Q: A tyrosine on one strand of the target, a probable chorismate pyruvate-lyase, hydrogen-bonds to a tryptophan of an 85-residue minibinder. These are the starting sequences.

Target: MAQTAHLNPKLHEWLFDKSSLTARLSEDTTRFQVQVLREGIAKLAPHEQSFFATDTNMHSREVILICDGVPQVYARTLIPEETLAYADHQLAKLGATSLGAVLFQSPEMTRSDIEATYFNPDSALHTLSQQLGQPTQKRLWARRSIFKLATHPLMVAEYFLPAATAYK

Binder: MKKEIERLYEVANEFSANEEPINNLFEALDDILDGNITEKVVEKFAKSSEKFKRIIFWAGEEDADEIAKILDRVLKYAEEEYEKQ

A model of the two together, with the target as the first chain:
């Protein structure tokens, strides 16, 4: 099997790490911050539609993960209404403060294989990166997977911004 | 069809970091082109094609619509050849 690796090994390791990205980023961070960009009812892109088996109301939450003042990750979470209701119950039951804590502390959690992609310059991700003070002409990478809490699915996509440690 | 297949390999290789879906796509495609068409090969190609389509549309790949059409034609060919057996 003669596959040519297109990625720097460090970037590949960051993209396909099945542990909590939030926890990993915060390990060496003095001040870890989450900035909410948008929350609300979501319209699914065509490439997102196949992840969800039923026609249901979708909620999205978009955040920037900031490490010591430096934005490193843009994250988009898509949650069916039924999954959100279940997750809210789990937050209360477990005393958790975040969905990430519920996902990675729950014995009911499963995760699909990670999909990864890149974006060439002039993408929406590049526009966001420029607005955050991080313009670049290099490819930017993202990953996503389906998490299930028991049978309740959600999708998490994480986009590595130009200043992310993964690119070093 | 040969140029289309070459283009398919070229584009899919850009996403080879995804390993499993891309490797499955290549393996199933090779079997189809070699005439080794079983129900499992057709199923593997269909599943990996759907995963690959999601990835290239997510990326905004310039040729995504063209690649999706090539994938659909290959799947239809494989299904028809399997039914002849």
């Amino acid at each position: 099997m003669a596959q040519t690796a297109h990625l720097n090994p460090k970037l590949h390791e960051w993209l396909f790490d099945k542990s909590s990205l939030t926890a990993r980023l915060s390990e060496d961070t003095t001040r870890f911050q989450v900035q909410v960009l948008r929350e609300g009812i979501a319209k699914l892109a065509p490439h997102e539609q196949s992840f969800f088996a039923t026609d249901t109301n979708m909620h999205s939450r978009e955040v920037i993960l900031i490490c010591d003042g430096v934005p490193q990750v843009y994250a988009r979470t898509l949650i069916p209404e039924e999954t959100l209701a279940y997750a809210d119950h789990q937050l209360a039951k477990l005393g958790a403060t975040s969905l990430g804590a519920v996902l990675f502390q729950s014995p009911e959690m499963t995760r699909s294989d990670i999909e990864a992609t890149y974006f060439n310059p002039d993408s929406a991700l590049h526009t966001l990166s420029q607005q955050l003070g991080q313009p670049t002409q290099k490819r930017l990478w993202a990953r996503r997977s389906i998490f299930k809490l028991a049978t309740h699915p959600l999708m998490v996509a994480e986009y590595f911004l130009p200043a992310a440690t993964a690119y070093k | 069809m040969k140029k289309e297949i070459e283009r398919l390999y070229e584009v899919a290789n850009e996403f080879s970091a995804n390993e499993e879906p891309i490797n499955n796509l290549f393996e199933a495609l090779d079997d189809i082109l070699d005439g080794n068409i079983t129900e499992k090969v057709v199923e593997k190609f269909a599943k990996s094609s759907e995963k690959f389509k999601r990835i290239i549309f997510w990326a905004g790949e310039e040729d995504a619509d063209e690649i999706a059409k090539i994938l659909d034609r290959v799947l239809k060919y494989a299904e028809e050849e399997y039914e002849k057996q």

What surrounds that pair?

A: The structures and outcomes here all come from prediction, with no assay behind them. The tyrosine is target Y159. Binder W58, on helix 3, also lies against target H47 and the strand residues E115 to T117, F119 and A142 to R144. Binder R54 forms a salt bridge with target E115, while binder helix 1 meets target Y118. We compare each design with the reference, the best design so far.

Q: F57, on binder helix 3, only grazes target H47. Should F57V bind worse than the starting design?

A: No, it is predicted to bind better and becomes the reference. V57 rests against H47, and binder R54 gains a hydrogen bond to target S50, though binder A17 loses target F16. The smaller side chain may let the helices sit together more comfortably.

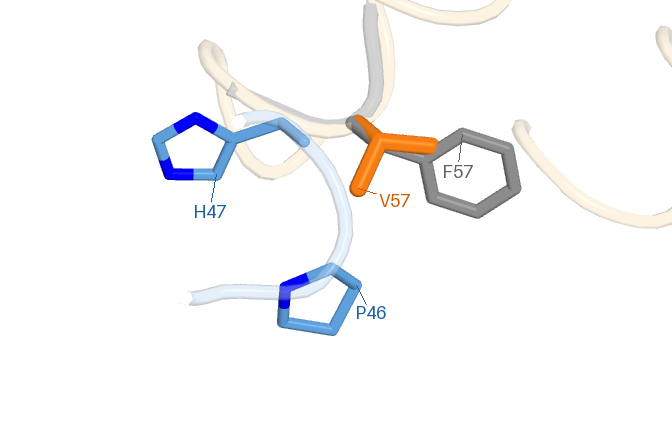
F57V beside target P46 and H47, with the old side chain gray, the new one orange and target residues blue. Only one of the repeated predictions is pictured each time, with dashes for its possible hydrogen bonds; the description keeps to bonds found in a majority of the models.

Q: Next come L8I, E14K and V57L. L8 has no lasting target contact, E14 touches target Y118 and pairs with target R139, and V57 meets H47. Is this binder likely to be stickier?

A: No, binding is predicted to be about the same, so the reference stays. K14 keeps Y118 without the salt bridge, L57 reaches target P46 as well as H47, and I8 stays clear. A gain and a loss may cancel.

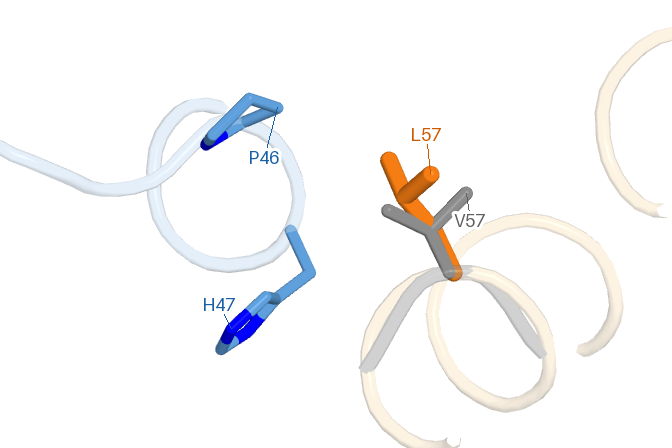
V57L beside target P46 and H47.

Q: N13 brushes target Q3 and A5, loop residue N18 hydrogen-bonds to the backbone of target A116, F26 makes no regular contact, and I55 lies against target E115. With N13V, N18M, F26I and I55S, would binding remain the same?

A: No, predicted binding falls sharply, and the binder cannot be placed reliably. Methionine cannot replace asparagine's hydrogen bond, and serine offers less nonpolar surface than isoleucine, but no single mutation can be blamed.

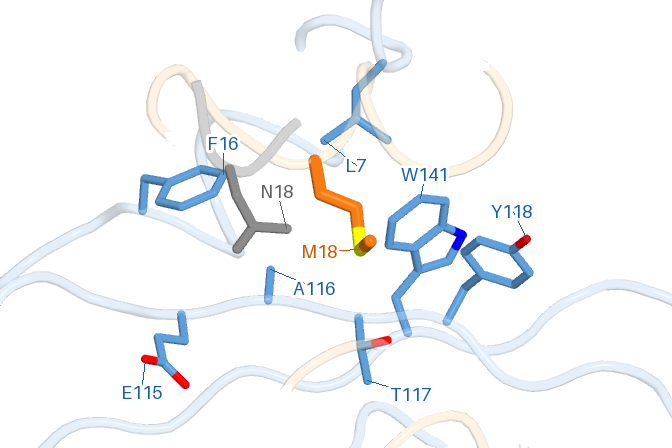
N18M near target F16, A116 and W141.

Q: Judge E14L, F15Y, A17I and F26M. E14 meets target Y118 and R139, F15 lies against Y118, A17 touches target W141, and F26 has no stable target partner. Does binding drop?

A: Yes, it is predicted to drop steeply, leaving no dependable binding position. Losing the salt bridge or adding a hydroxyl at position 15 could contribute, but the effects cannot be separated.

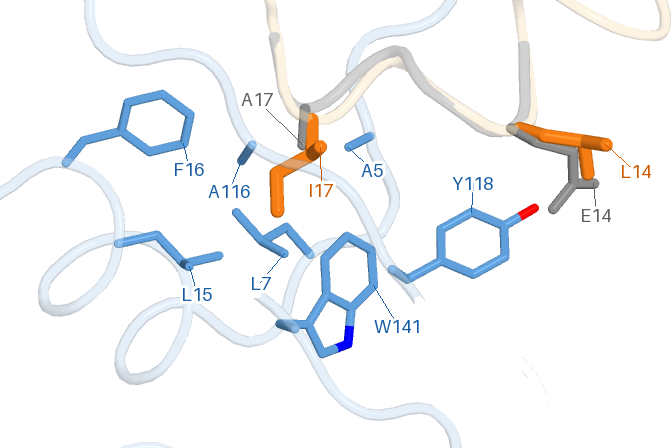
A17I and E14L near target F16, Y118 and W141.

Q: Consider Y9F, A17I, F45Y and K47E. Of the old residues, only A17 consistently touches the target, at W141. Should this design bind worse?

A: No, it should bind better according to the prediction, and it becomes the reference. I17 nestles among target L11, H12, L15, F16 and W141, while the other mutated residues stay off the interface. Binder F15 and the I55 backbone gain target T117, binder E19 reaches target H12, and R54 loses its bond to S50. Filling a largely hydrophobic patch is a plausible reason, though A17I is not isolated and also appears in the previous design.

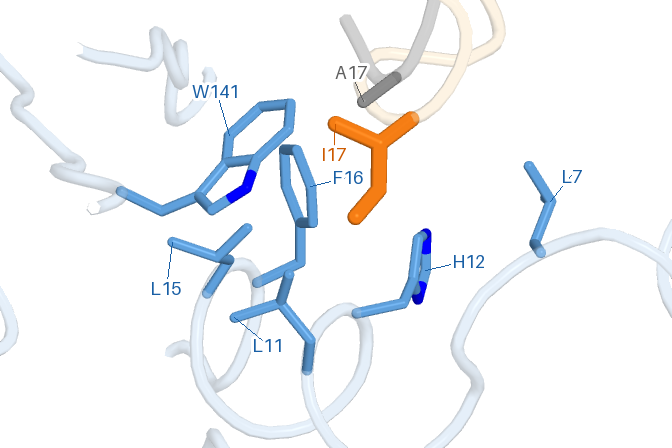
A17I among target L11, H12, L15, F16 and W141.

Q: Binder E14 still touches target Y118 and pairs with R139. Is E14K alone likely to make the binder stickier?

A: No, it is predicted to be far less sticky, with no trustworthy placement. Lysine puts a positive charge near arginine, which may be unfavorable. Yet the earlier design containing E14K holds steady, so the cost seems to depend on the rest of the binder.

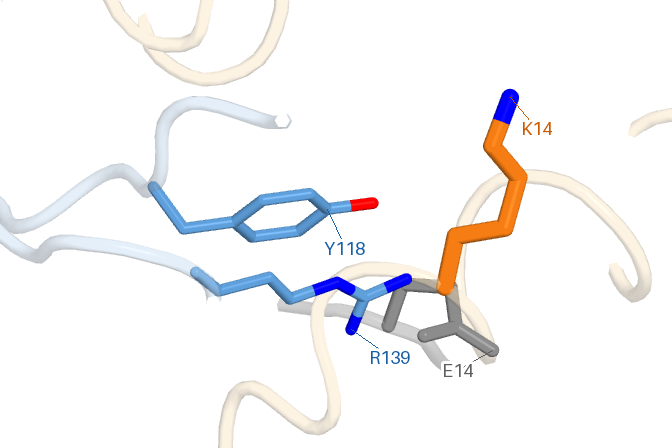
E14K near target Y118 and R139, with the variant laid onto the earlier design's pose.

Q: E14D shortens that same side chain beside Y118 and R139 but keeps its charge. Would binding remain the same?

A: No, it is predicted to decrease. D14 retains both contacts and adds a hydrogen bond to Y118, so the contacts do not explain the loss. Aspartate is generally less favorable in a helix, which may matter.

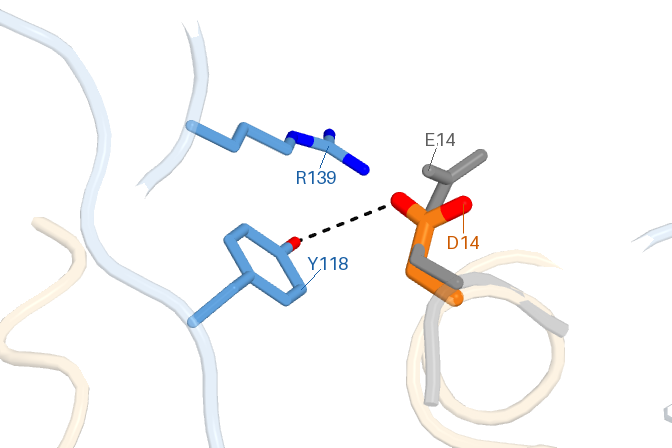
E14D beside target Y118 and R139.

Q: Judge F15D, which replaces a helix 1 ring lying against target T117 and Y118. Does binding drop?

A: Yes, predicted binding drops a long way. D15 hydrogen-bonds to Y118, and binder A59 meets T117, but binder E14 loses Y118 and R139, and I17 loses target L11. A small charged group probably cannot replace the ring's nonpolar support.

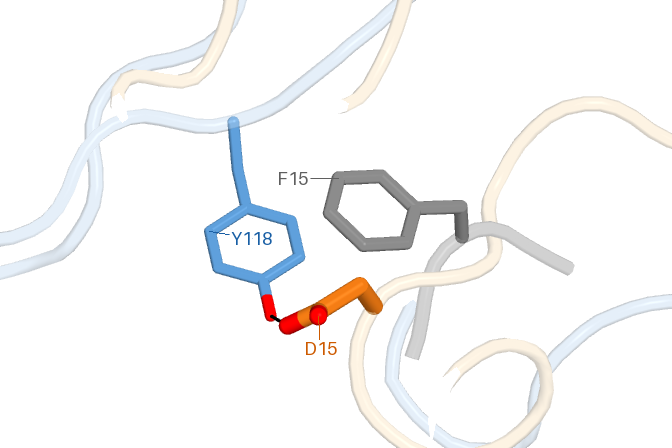
F15D beside target Y118, with the old binder laid onto the new pose.

Q: Take F15I, I17V, K51H and I55F. F15 meets target T117 and Y118, I17 fills the patch around target F16, K51 skims target E115, and I55 touches E115 and T117. Should this bind worse?

A: Yes, the prediction is much worse, and the binder's position becomes uncertain. Positions 15, 17 and 55 stay hydrophobic, which hints that shape matters too, although K51H could also contribute.

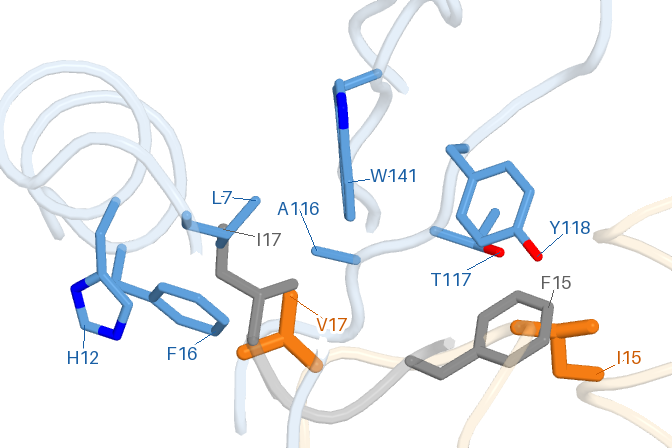
I17V and F15I near target F16, Y118 and W141.

Q: Binder I55 rests on target E115 and T117, and its backbone hydrogen-bonds to T117. Is I55H likely to be stickier?

A: No, it is predicted to be much less sticky, with no reliable arrangement on the target. A flat, polar ring probably fits this strand less well than branched, nonpolar isoleucine.

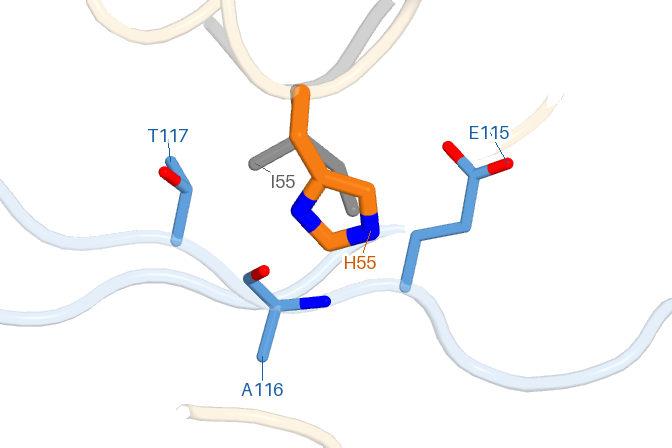
I55H beside target E115, A116 and T117.

Q: Now E14K comes with P21T and S49A. E14 meets target Y118 and R139, while P21 on helix 2 and S49 on helix 3 make no lasting contact. Would binding remain the same?

A: No, it is predicted to increase, making this the reference. K14 only grazes Y118, and T21 and A49 stay off the target. Binder R54 gains target H47 and regains S50, I17 trades target L11 for L7, and the F15 and N18 side chains loosen against target T117 and A116 respectively. Since E14K alone fares so poorly, its companions may adjust the binder so that it depends less on R139. Neither is tested separately.

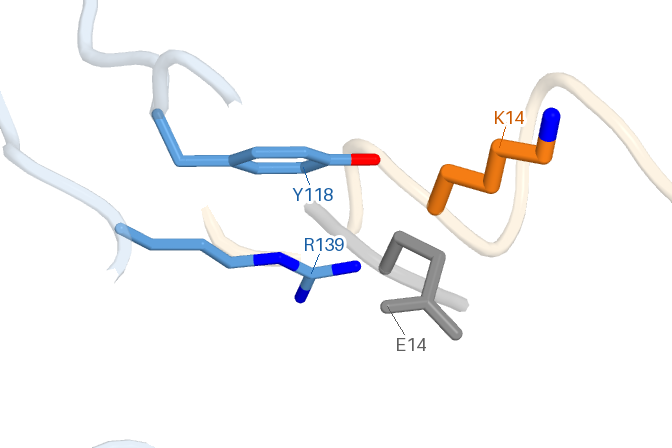
E14K near target Y118 and R139.

Q: Judge F15Q, E20R, K51L and I55E. F15 now just brushes target T117 and Y118, E20 sits near the like-charged target D113, K51 skims target E115, and I55 lies against it. Does binding drop?

A: Yes, predicted binding drops heavily, with no credible placement. E20R might relieve one repulsion, but I55E could create another with E115, and F15Q removes the ring. Their shares are unknown.

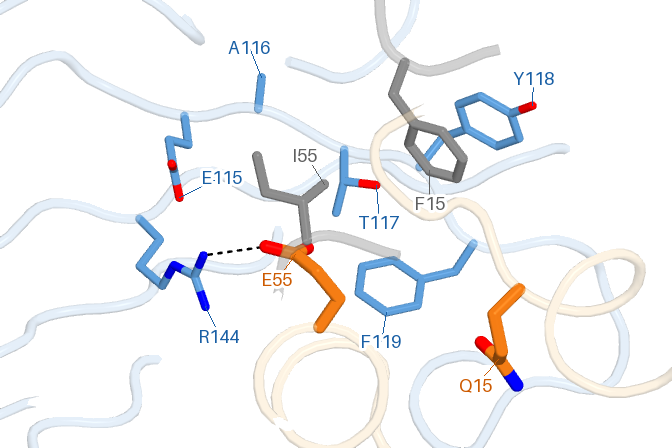
I55E and F15Q near target E115, T117 and Y118.

Q: E83, on binder helix 4, lies away from the target. Should E83K bind worse?

A: No, it is predicted to bind about as well, and the reference stays. K83 also makes no contact, so the charge is probably too distant to matter.

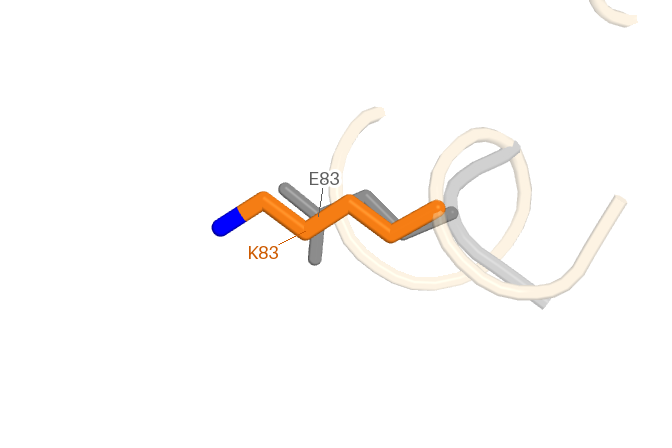
E83K, with no target residue close enough to draw.

Q: A59, on binder helix 3, rests against target T117. Is A59G likely to be stickier?

A: No, it is predicted to be less sticky. G59 only skims target T117, Y118 and F119, although binder N18 gains contact with A116 and the I55 backbone bonds to T117. Removing the methyl group likely costs packing, and glycine may loosen the helix.

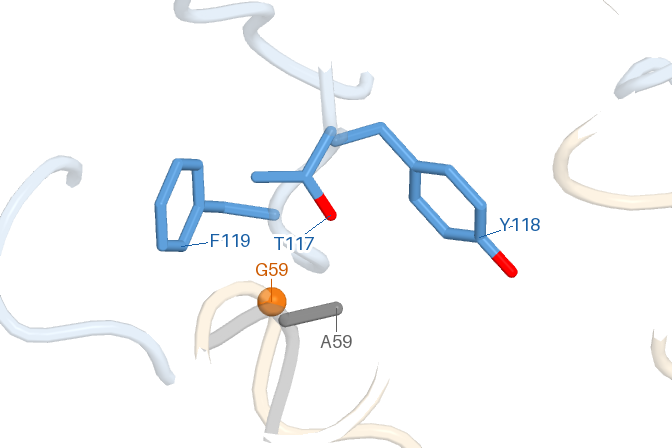
A59G beside target T117, Y118 and F119.

Q: L8, on binder helix 1, has no regular target contact. If L8I were the only difference, would binding remain the same?

A: Yes, it is predicted to stay about level, so the reference stands. I8 remains off the interface, and a new contact between binder F26 and target M1 brings no evident benefit.

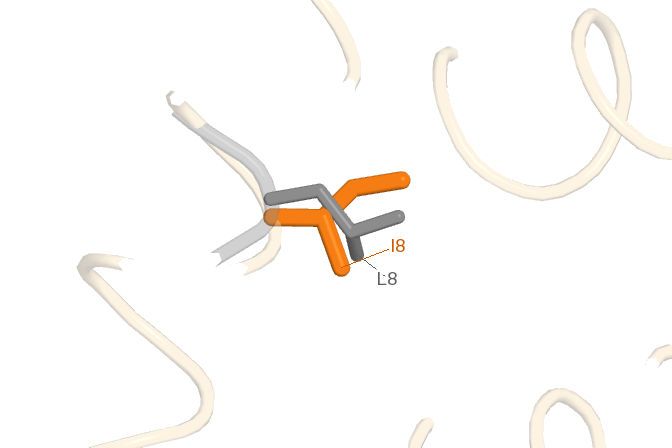
L8I, with no target residue close enough to draw.

Q: Which design is best overall?

A: The one carrying Y9F, E14K, A17I, P21T, F45Y, K47E, S49A and F57V. It is predicted to bind far better than the start, with a confidently modelled interface.

Final binder: MKKEIERLFEVANKFSINEETINNLFEALDDILDGNITEKVVEKYAESAEKFKRIIVWAGEEDADEIAKILDRVLKYAEEEYEKQ

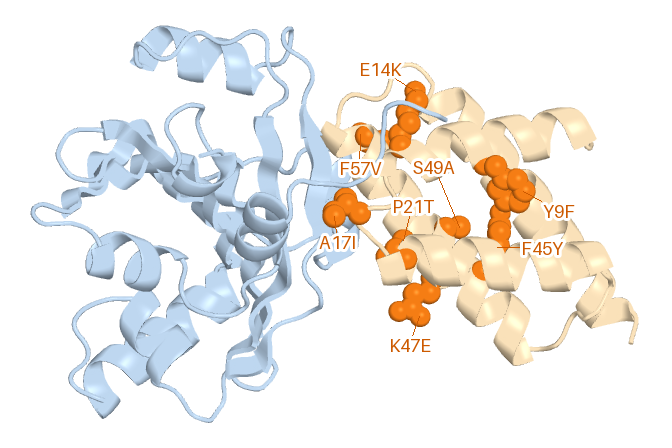
The final complex, with the target pale blue, the binder pale orange and side chains that differ from the start as orange spheres.

Q: What does this target want from a binder?

A: The predictions favor an interface centered on binder W58, against the target's strands and Y159, with R54 pairing with target E115 and N18 bonding to the A116 backbone. W58 and R54 are never varied, so their importance is inferred from contacts. Around them, the favored residues are compact and nonpolar: isoleucine at 17 for target F16 and W141, isoleucine at 55 for E115, valine at 57 for H47, and alanine at 59 for T117.

The predictions also favor keeping F15, since every design replacing it fares much worse, as does every design replacing I55. They argue against aspartate at 14 or 15, histidine at 55 and glycine at 59. Lysine at 14 is tolerated only alongside certain other mutations, so judge a charge change in the binder that will carry it.